# Mutating a nanobody against a tetratricopeptide repeat protein

The target was a tetratricopeptide repeat protein from a Planctomycetota bacterium.

Target sequence: MPTIDEIQDLLRKEPGDVFLNYSLAMVQKKEGLDDEALASFDRCIELEPDYIAAWFHKGMFLAALGETEKAKAVLEAGIERARGCGDEHALGEMSEFLATLHA

Starting nanobody, numbered sequentially rather than by an antibody scheme: QVQLAETGGGLVQPGGARTLSCAASESISKIDIMGWYRQAPGKPRELVAEIIRNGYISYGDSLKGRFTISRDNAANTVNLQMNNLAPEDTALYYCNAFAVRGTSEYEYWGQGTQVTVSS

Predicted structure:
């Protein structure tokens, strides 16, 4: 995976690339740039609402940050997107994680 | 599952050229990154070149304009043109693909094709 700087250089040329915004979010999350990572996940969802990985990873990240109600809301929305796409594996994975938050 | 098949390796004279080809088992338009890596004996695997679905290309530093990566949508291949080859370019060259699918990230590797530059 490229560094944050490399991804940002690419995004200056192609700001609407959903994969680059997702990659930025994942590296920002790994490096502890919490607000930036969440904003980058939101950019993915804005660009491509059916980009399921962005919903899932944002939801898990919110849960890890202790934002449980926000995590539930994001996961519920992502589940509806996965259902709409017919992606039963993604639907199941997100539903399983969401269930852990109700316990 | 994306399957990757490399062709084009072999023995080449110093200063020579060679084109490697990587065929993918599904449309390359649905793969987020495709690229070429190489590994010489006793050395770590290193990036040679990669191309992102949007067309952006990056190259490994050691390759300084001698190598060119391209997509051929009609053949569904990603190709590596190598020019001015030297013995230090001798390595096993691997095709690599990366795709985000559903909730997950996937990485795929070919079996590799040997390029040997005679000394």
């Amino acid at each position: 995976m490229p560094t944050i700087d490399e991804i940002q250089d690419l995004l200056r040329k192609e700001p609407g690339d959903v994969f680059l915004n997702y990659s930025l979010a994942m590296v920002q999350k790994k490096e502890g740039l919490d607000d930036e990572a969440l904003a980058s996940f939101d950019r993915c969802i804005e660009l491509e609402p059916d980009y399921i990985a962005a919903w899932f990873h944002k939801g898990m990240f919110l849960a890890a940050l202790g934002e449980t109600e926000k995590a539930k809301a994001v996961l519920e929305a992502g589940i509806e997107r996965a259902r709409g796409c017919g992606d039963e594996h993604a639907l199941g994975e997100m539903s399983e994680f969401l269930a852990t938050l109700h316990a | 599952q994306v399957q990757l098949a490399e062709t084009g390796g072999g023995l080449v004279q110093p200063g020579g050229a060679r084109t490697l080809s990587c065929a993918a088992s599904e449309s390359i338009s649905k793969i987020d990154i495709m690229g070429w890596y190489r590994q010489a004996p006793g050395k770590p695997r290193e990036l040679v070149a990669e191309i992102i679905r949007n067309g952006y290309i990056s190259y490994g530093d050691s390759l300084k304009g001698r190598f060119t990566i391209s997509r051929d949508n009609a053949a569904n291949t990603v190709n590596l043109q190598m020019n001015n080859l030297a013995p230090e370019d001798t390595a096993l060259y691997y095709c690599n693909a990366f795709a985000v699918r559903g909730t997950s990230e996937y990485e795929y590797w070919g079996q590799g094709t040997q390029v040997t530059v005679s000394s």

All structures and outcomes below were computed, and none was measured in an experiment.

## V100→G and G102→L

With V100→G and G102→L, the nanobody's predicted affinity fell sharply below that of the starting design, which remained the reference. In the binder's CDR3 loop, V100 had rested against target F19, Y22 and Y51, while G102 made a backbone-to-backbone hydrogen bond with target A53. The variant could not be placed reliably. Removing the valine side chain and crowding the glycine site were both plausible causes.

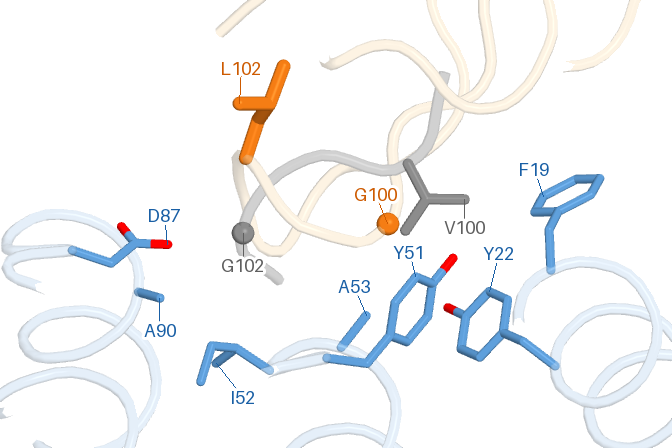
V100→G and G102→L near target F19, Y22, Y51 and A53, with old side chains gray, new ones orange and target residues blue. In every panel, a dashed line is a polar contact in that particular model; a bond that most other predictions lack is treated as absent in the text.

## G102→V and T103→M

The computed consequence of G102→V and T103→M was a large loss of binding. Binder T103 had touched target F56 and A90 and hydrogen-bonded to target E93 and, through its backbone, H57. No dependable pose emerged. Methionine lacks threonine's hydroxyl, and valine may have distorted the neighboring backbone.

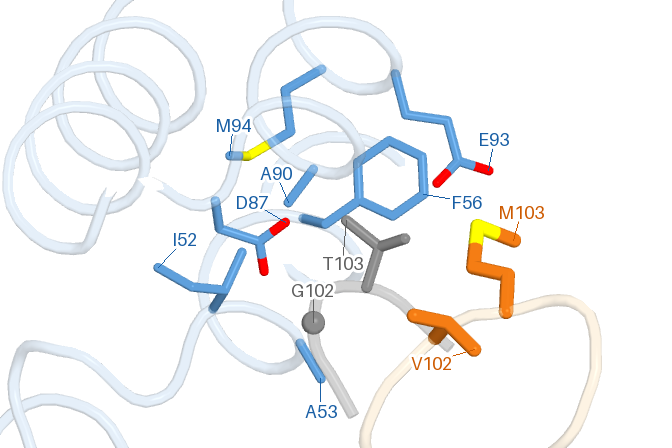
G102→V and T103→M laid onto the reference pose, near target A53, F56 and E93.

## V100→L and G102→T

Calculations indicated that V100→L with G102→T strongly disfavored complex formation, leaving the binding geometry uncertain. Leucine kept position 100 hydrophobic, but its extra length may have fitted poorly among the target's aromatic rings. Threonine again added bulk where glycine had bonded to target A53.

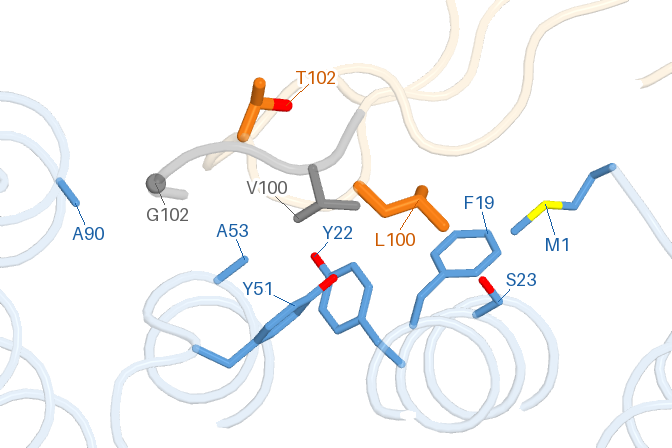
V100→L and G102→T with target F19, Y22, Y51 and A53.

## T103→V and S104→R

Modelled binding of the T103→V, S104→R variant was on par with the reference, and neither mutation was kept. V103 retained the contacts with target F56, A90 and H57 but lost the hydrogen bond to target E93. R104 formed a salt bridge with that glutamate, which serine had only grazed, so the two changes may have offset each other.

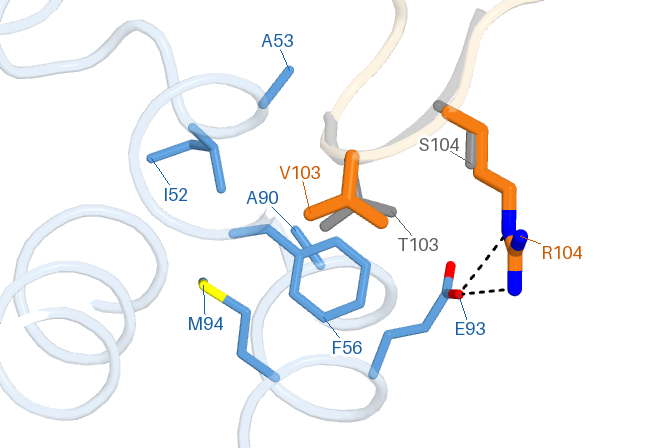
T103→V and S104→R with target F56, A90 and E93.

## I52→L and S104→G

I52→L with S104→G was predicted to enhance affinity, and this variant became the reference. In CDR2, binder I52 had only brushed target L10, F19 and L20, whereas leucine settled against target P2. G104 gave up a marginal contact with target E93. Leucine's different branching or glycine's flexibility could have helped, but their effects were not separated.

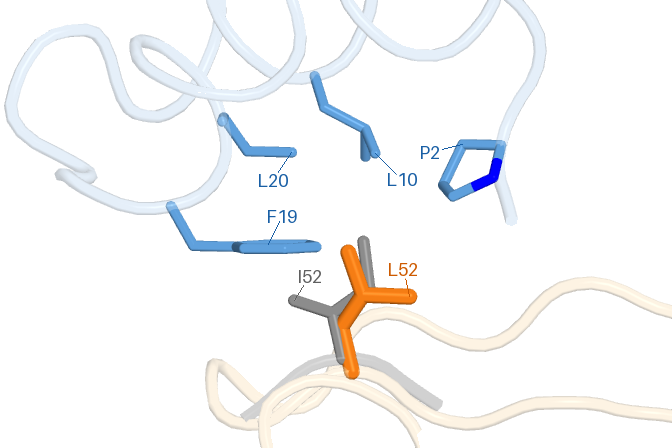
Binder I52→L with target P2, L10, F19 and L20.

## Y56→M and G102→F

With Y56→M and G102→F, expected affinity dropped steeply. Binder Y56, in CDR2, had leaned on target L10, but the variant gave no trustworthy pose for comparison. Besides the loss of that tyrosine, a ring at 102 may have blocked the close approach to target A53.

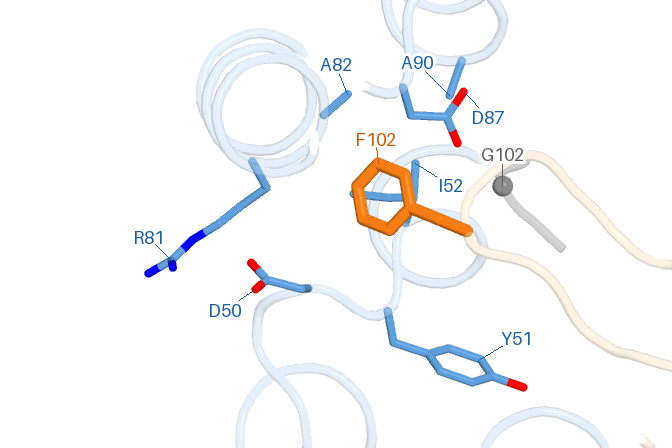
G102→F laid onto the reference pose, near target Y51, I52, D87 and A90.

## Y56→W and V100→L

Y56→W and V100→L brought a large predicted loss in complex formation, with no reliable placement. Both enlarged side chains already in contact, one with target L10 and the other with target F19, Y22 and Y51. Keeping binder G102 was therefore not enough to preserve the modelled complex.

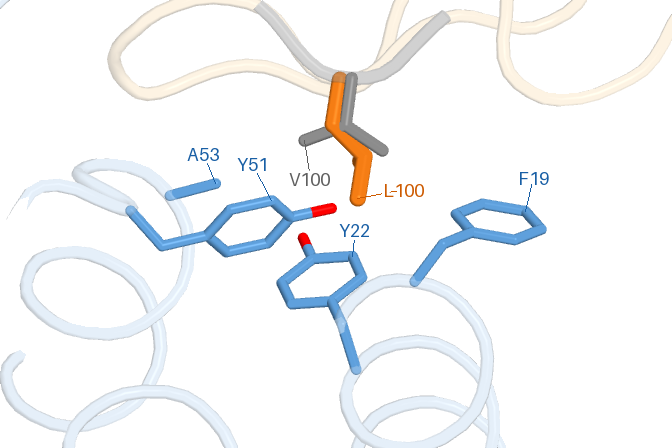
V100→L with target F19, Y22 and Y51.

## I33→V and F98→W

Calculations indicated that I33→V with F98→W disfavored binding. Positions 33 in CDR1 and 98 in CDR3 still met target F19, and 98 still met target M1. The pose shifted, perhaps to accommodate tryptophan. Binder R53 gained a salt bridge to target E48 and binder Y56 reached target K13 and E14, so added contacts did not guarantee a better design.

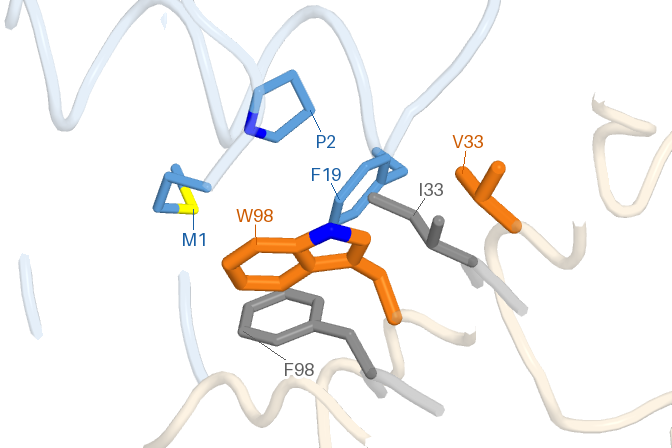
I33→V and F98→W with target M1, P2 and F19.

## D32→M and T103→Y

Predicted binding of the D32→M, T103→Y variant was far weaker than the reference's, and its position was unresolved. D32, in CDR1, had lain against target F19. Tyrosine may have been too large for threonine's place beside target F56 and A90, although methionine could also have contributed.

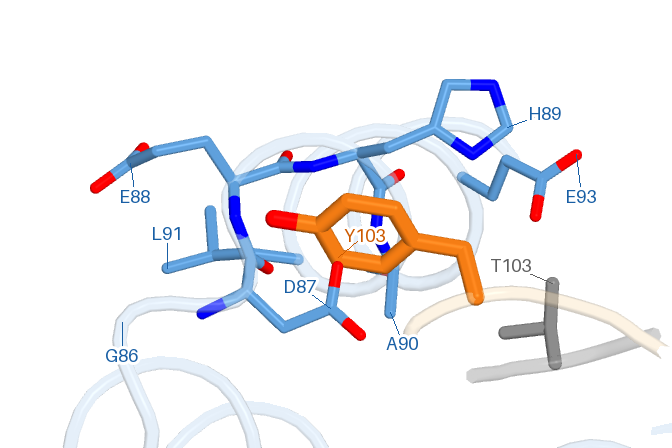
T103→Y laid onto the reference pose, near target D87, A90 and E93.

## S29→L and I33→W

S29→L with I33→W enhanced computed affinity, and both CDR1 mutations entered the reference. Position 29 made no lasting target contact before or after. W33 kept isoleucine's contact with target F19, plausibly offering that ring a broader surface. Elsewhere, binder D32 gained a hydrogen bond to target Y51, and binder E50 and L52 reached target L10 and E14, respectively.

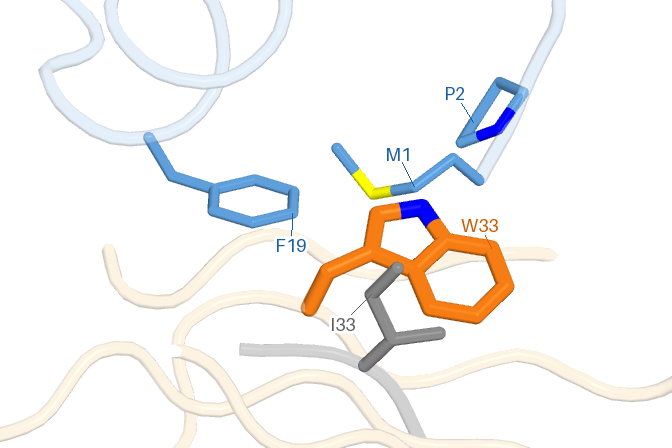
I33→W with target M1, P2 and F19.

## S58→T and Y106→E

After S58→T and Y106→E, predicted affinity decreased greatly. Either residue at 58, in CDR2, merely skimmed target L10, and neither at 106, in CDR3, held a stable contact. The newly gained contacts of binder E50 and L52 disappeared, but the mutated residues' own contacts did not explain the result.

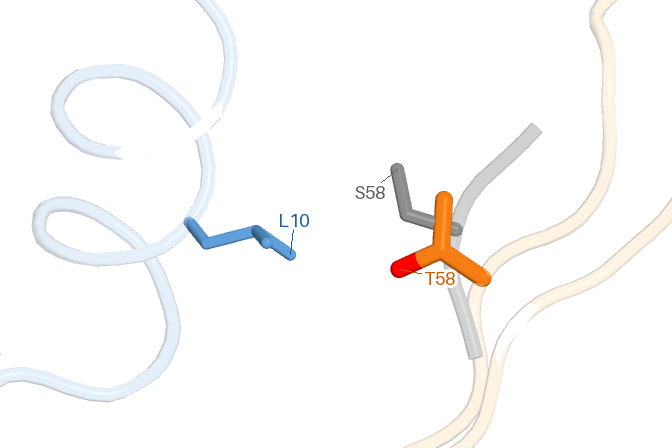
S58→T with target L10.

## Y56→T and S58→Y

The modelled consequence of Y56→T and S58→Y was a large loss of binding. Y56 had spanned target L10, K13 and E14, whereas threonine reached only E14. Y58 picked up target E6 and L10, but binder D32, E50 and L52 lost their recent gains. A ring at 58 apparently could not replace one at 56.

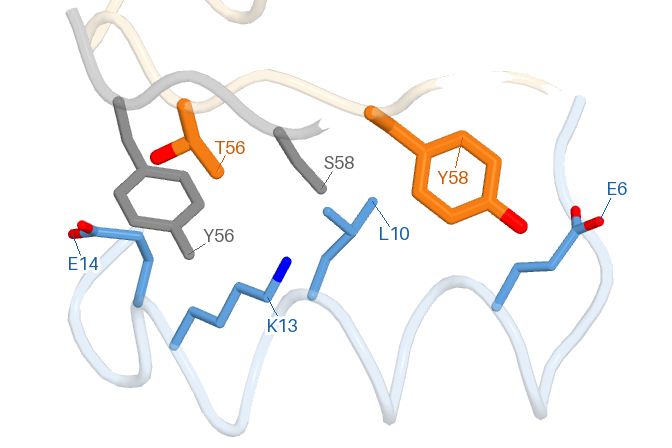
Y56→T and S58→Y with target E6, L10, K13 and E14.

## V100→P and T103→D

In the calculations, V100→P with T103→D strongly disfavored complex formation. The binder adopted a different pose, with P100 against target M26 and H57 instead of the aromatic cluster. D103 kept none of threonine's contacts. Proline may have reshaped the loop, and aspartate may have been repelled by target E93.

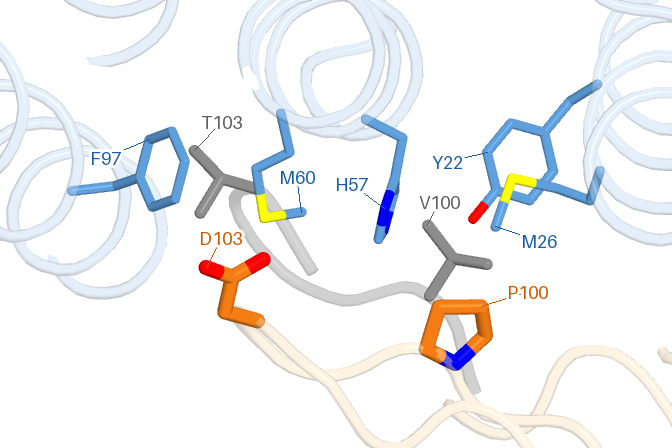
V100→P and T103→D near target Y22, M26 and H57, with the reference laid onto the new pose.

## D32→S and V100→Y

The D32→S, V100→Y variant was expected to bind far more weakly than the reference and had no convincing pose. Serine may have been too short to reproduce aspartate's contacts with target F19 and Y51, while tyrosine may have overfilled valine's space beside the same rings.

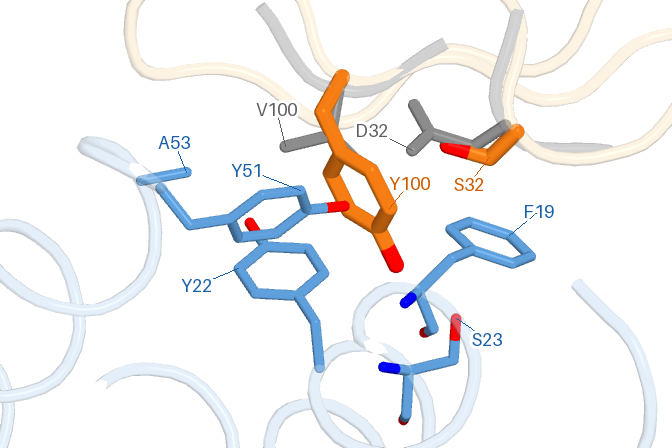
D32→S and V100→Y laid onto the reference pose, near target F19, Y22 and Y51.

## N54→K and F98→N

N54→K with F98→N was an affinity-enhancing change in the model and became the reference. In CDR2, position 54 exchanged a hydrogen bond to target E14 for a glancing contact with target E48. N98 retained phenylalanine's contacts with target M1 and F19. Lysine's charge may have suited this acidic neighborhood, but the contacts offered no clear explanation.

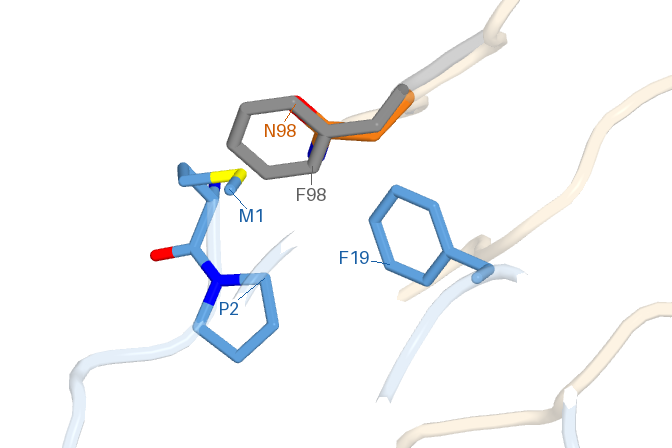
F98→N with target M1, P2 and F19.

## R53→E and G102→V

With R53→E and G102→V, predicted affinity fell sharply and the binder could not be positioned with confidence. R53, in CDR2, had formed a salt bridge with target E48, which glutamate would tend to repel. Charge reversal could not be singled out, however, because every earlier replacement of binder G102 had also accompanied a large loss.

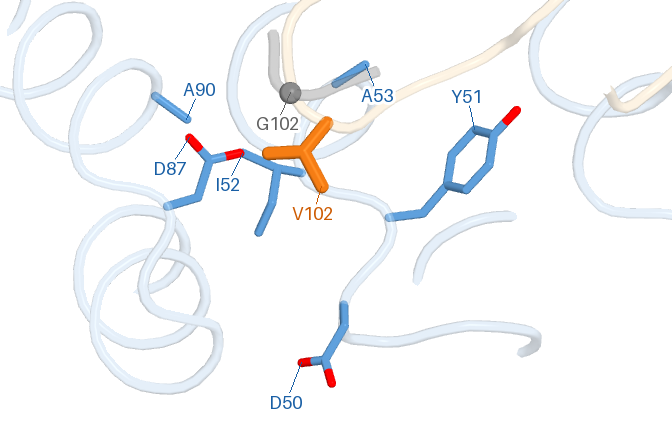
G102→V laid onto the reference pose, near target Y51, I52 and A53.

## W33→I and S58→T

W33→I and S58→T produced a large computed loss of binding. Tryptophan by now touched both target P2 and F19, while isoleucine reached only F19. Binder E105 gained contact with target F19, but binder Y37, E50 and L52 lost contacts with target M1, L10 and D17, respectively. Position 58 still only brushed target L10, yet T58 had appeared in an earlier loss and could have shared responsibility.

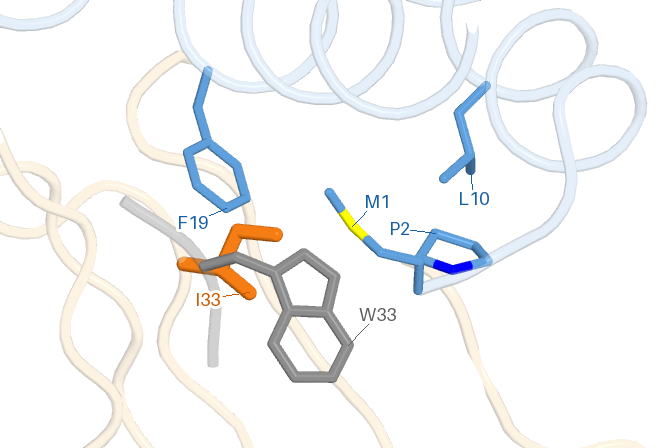
W33→I with target M1, P2, L10 and F19.

## W33→V and K54→H

Calculations indicated that W33→V with K54→H strongly disfavored binding. V33 kept target F19 but lost P2, while H54 lay against target D17 and L20 rather than near E48. Binder Y37 and E50 again lost their contacts, and binder L52 left target E14. This recurrence suggested that tryptophan's bulk helped seat the surrounding interface.

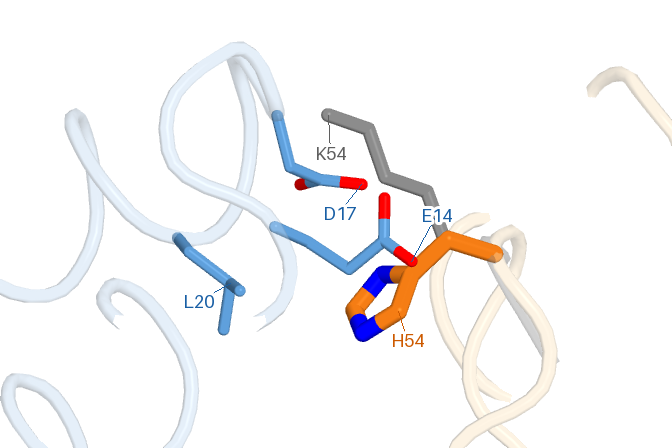
K54→H near target E14, D17 and L20, with the reference laid onto the new pose.

## Y56→M and V100→G

Modelled binding of the Y56→M, V100→G variant was far weaker than the reference's, with no credible pose. It removed both the ring lying across target L10, K13 and E14 and the side chain facing target F19, Y22 and Y51, probably weakening two patches at once.

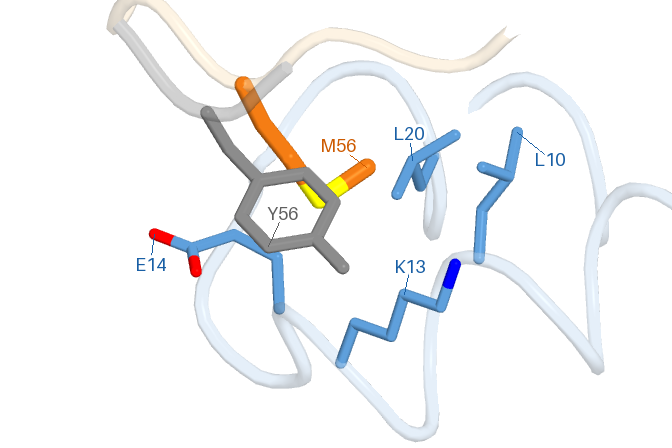
Y56→M with target L10, K13 and E14.

## The final design

The best design was the reference established by N54→K and F98→N, which also carried S29→L, I33→W, I52→L and S104→G. It was predicted to bind far better than the start, with a confidently modelled interface.

Final sequence: QVQLAETGGGLVQPGGARTLSCAASESILKIDWMGWYRQAPGKPRELVAEILRKGYISYGDSLKGRFTISRDNAANTVNLQMNNLAPEDTALYYCNANAVRGTGEYEYWGQGTQVTVSS

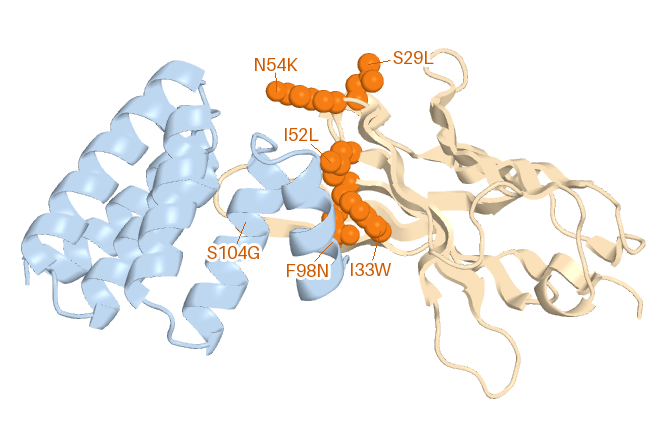
The final complex, with the target pale blue, the binder pale orange and side chains differing from the start as orange spheres.

## What this target wants from a binder

The predictions favored surrounding target F19 with binder D32, W33, N98 and V100. A large aromatic suited position 33, which also reached target P2, whereas 98 needed no ring. Binder Y37 in the framework, together with N96 and E107 in CDR3, supplied polar groups that hydrogen-bonded to the backbone of target M1.

In CDR2, the favored design placed leucine at 52 against target E14, D17 and L20, and tyrosine at 56 across target L10, K13 and E14. Positive residues at 53 and 54 lay near target E48, with the arginine forming a salt bridge.

In CDR3, the predictions favored compact residues: valine at 100, glycine at 102 for the backbone bond to target A53, and threonine at 103 beside target F56, H57 and E93, although valine was tolerated there alongside R104. They argued against replacing V100, G102 or Y56, shrinking W33, or putting a bulky or acidic residue at 103. Because mutations always came in pairs, these preferences for individual positions remained inferences.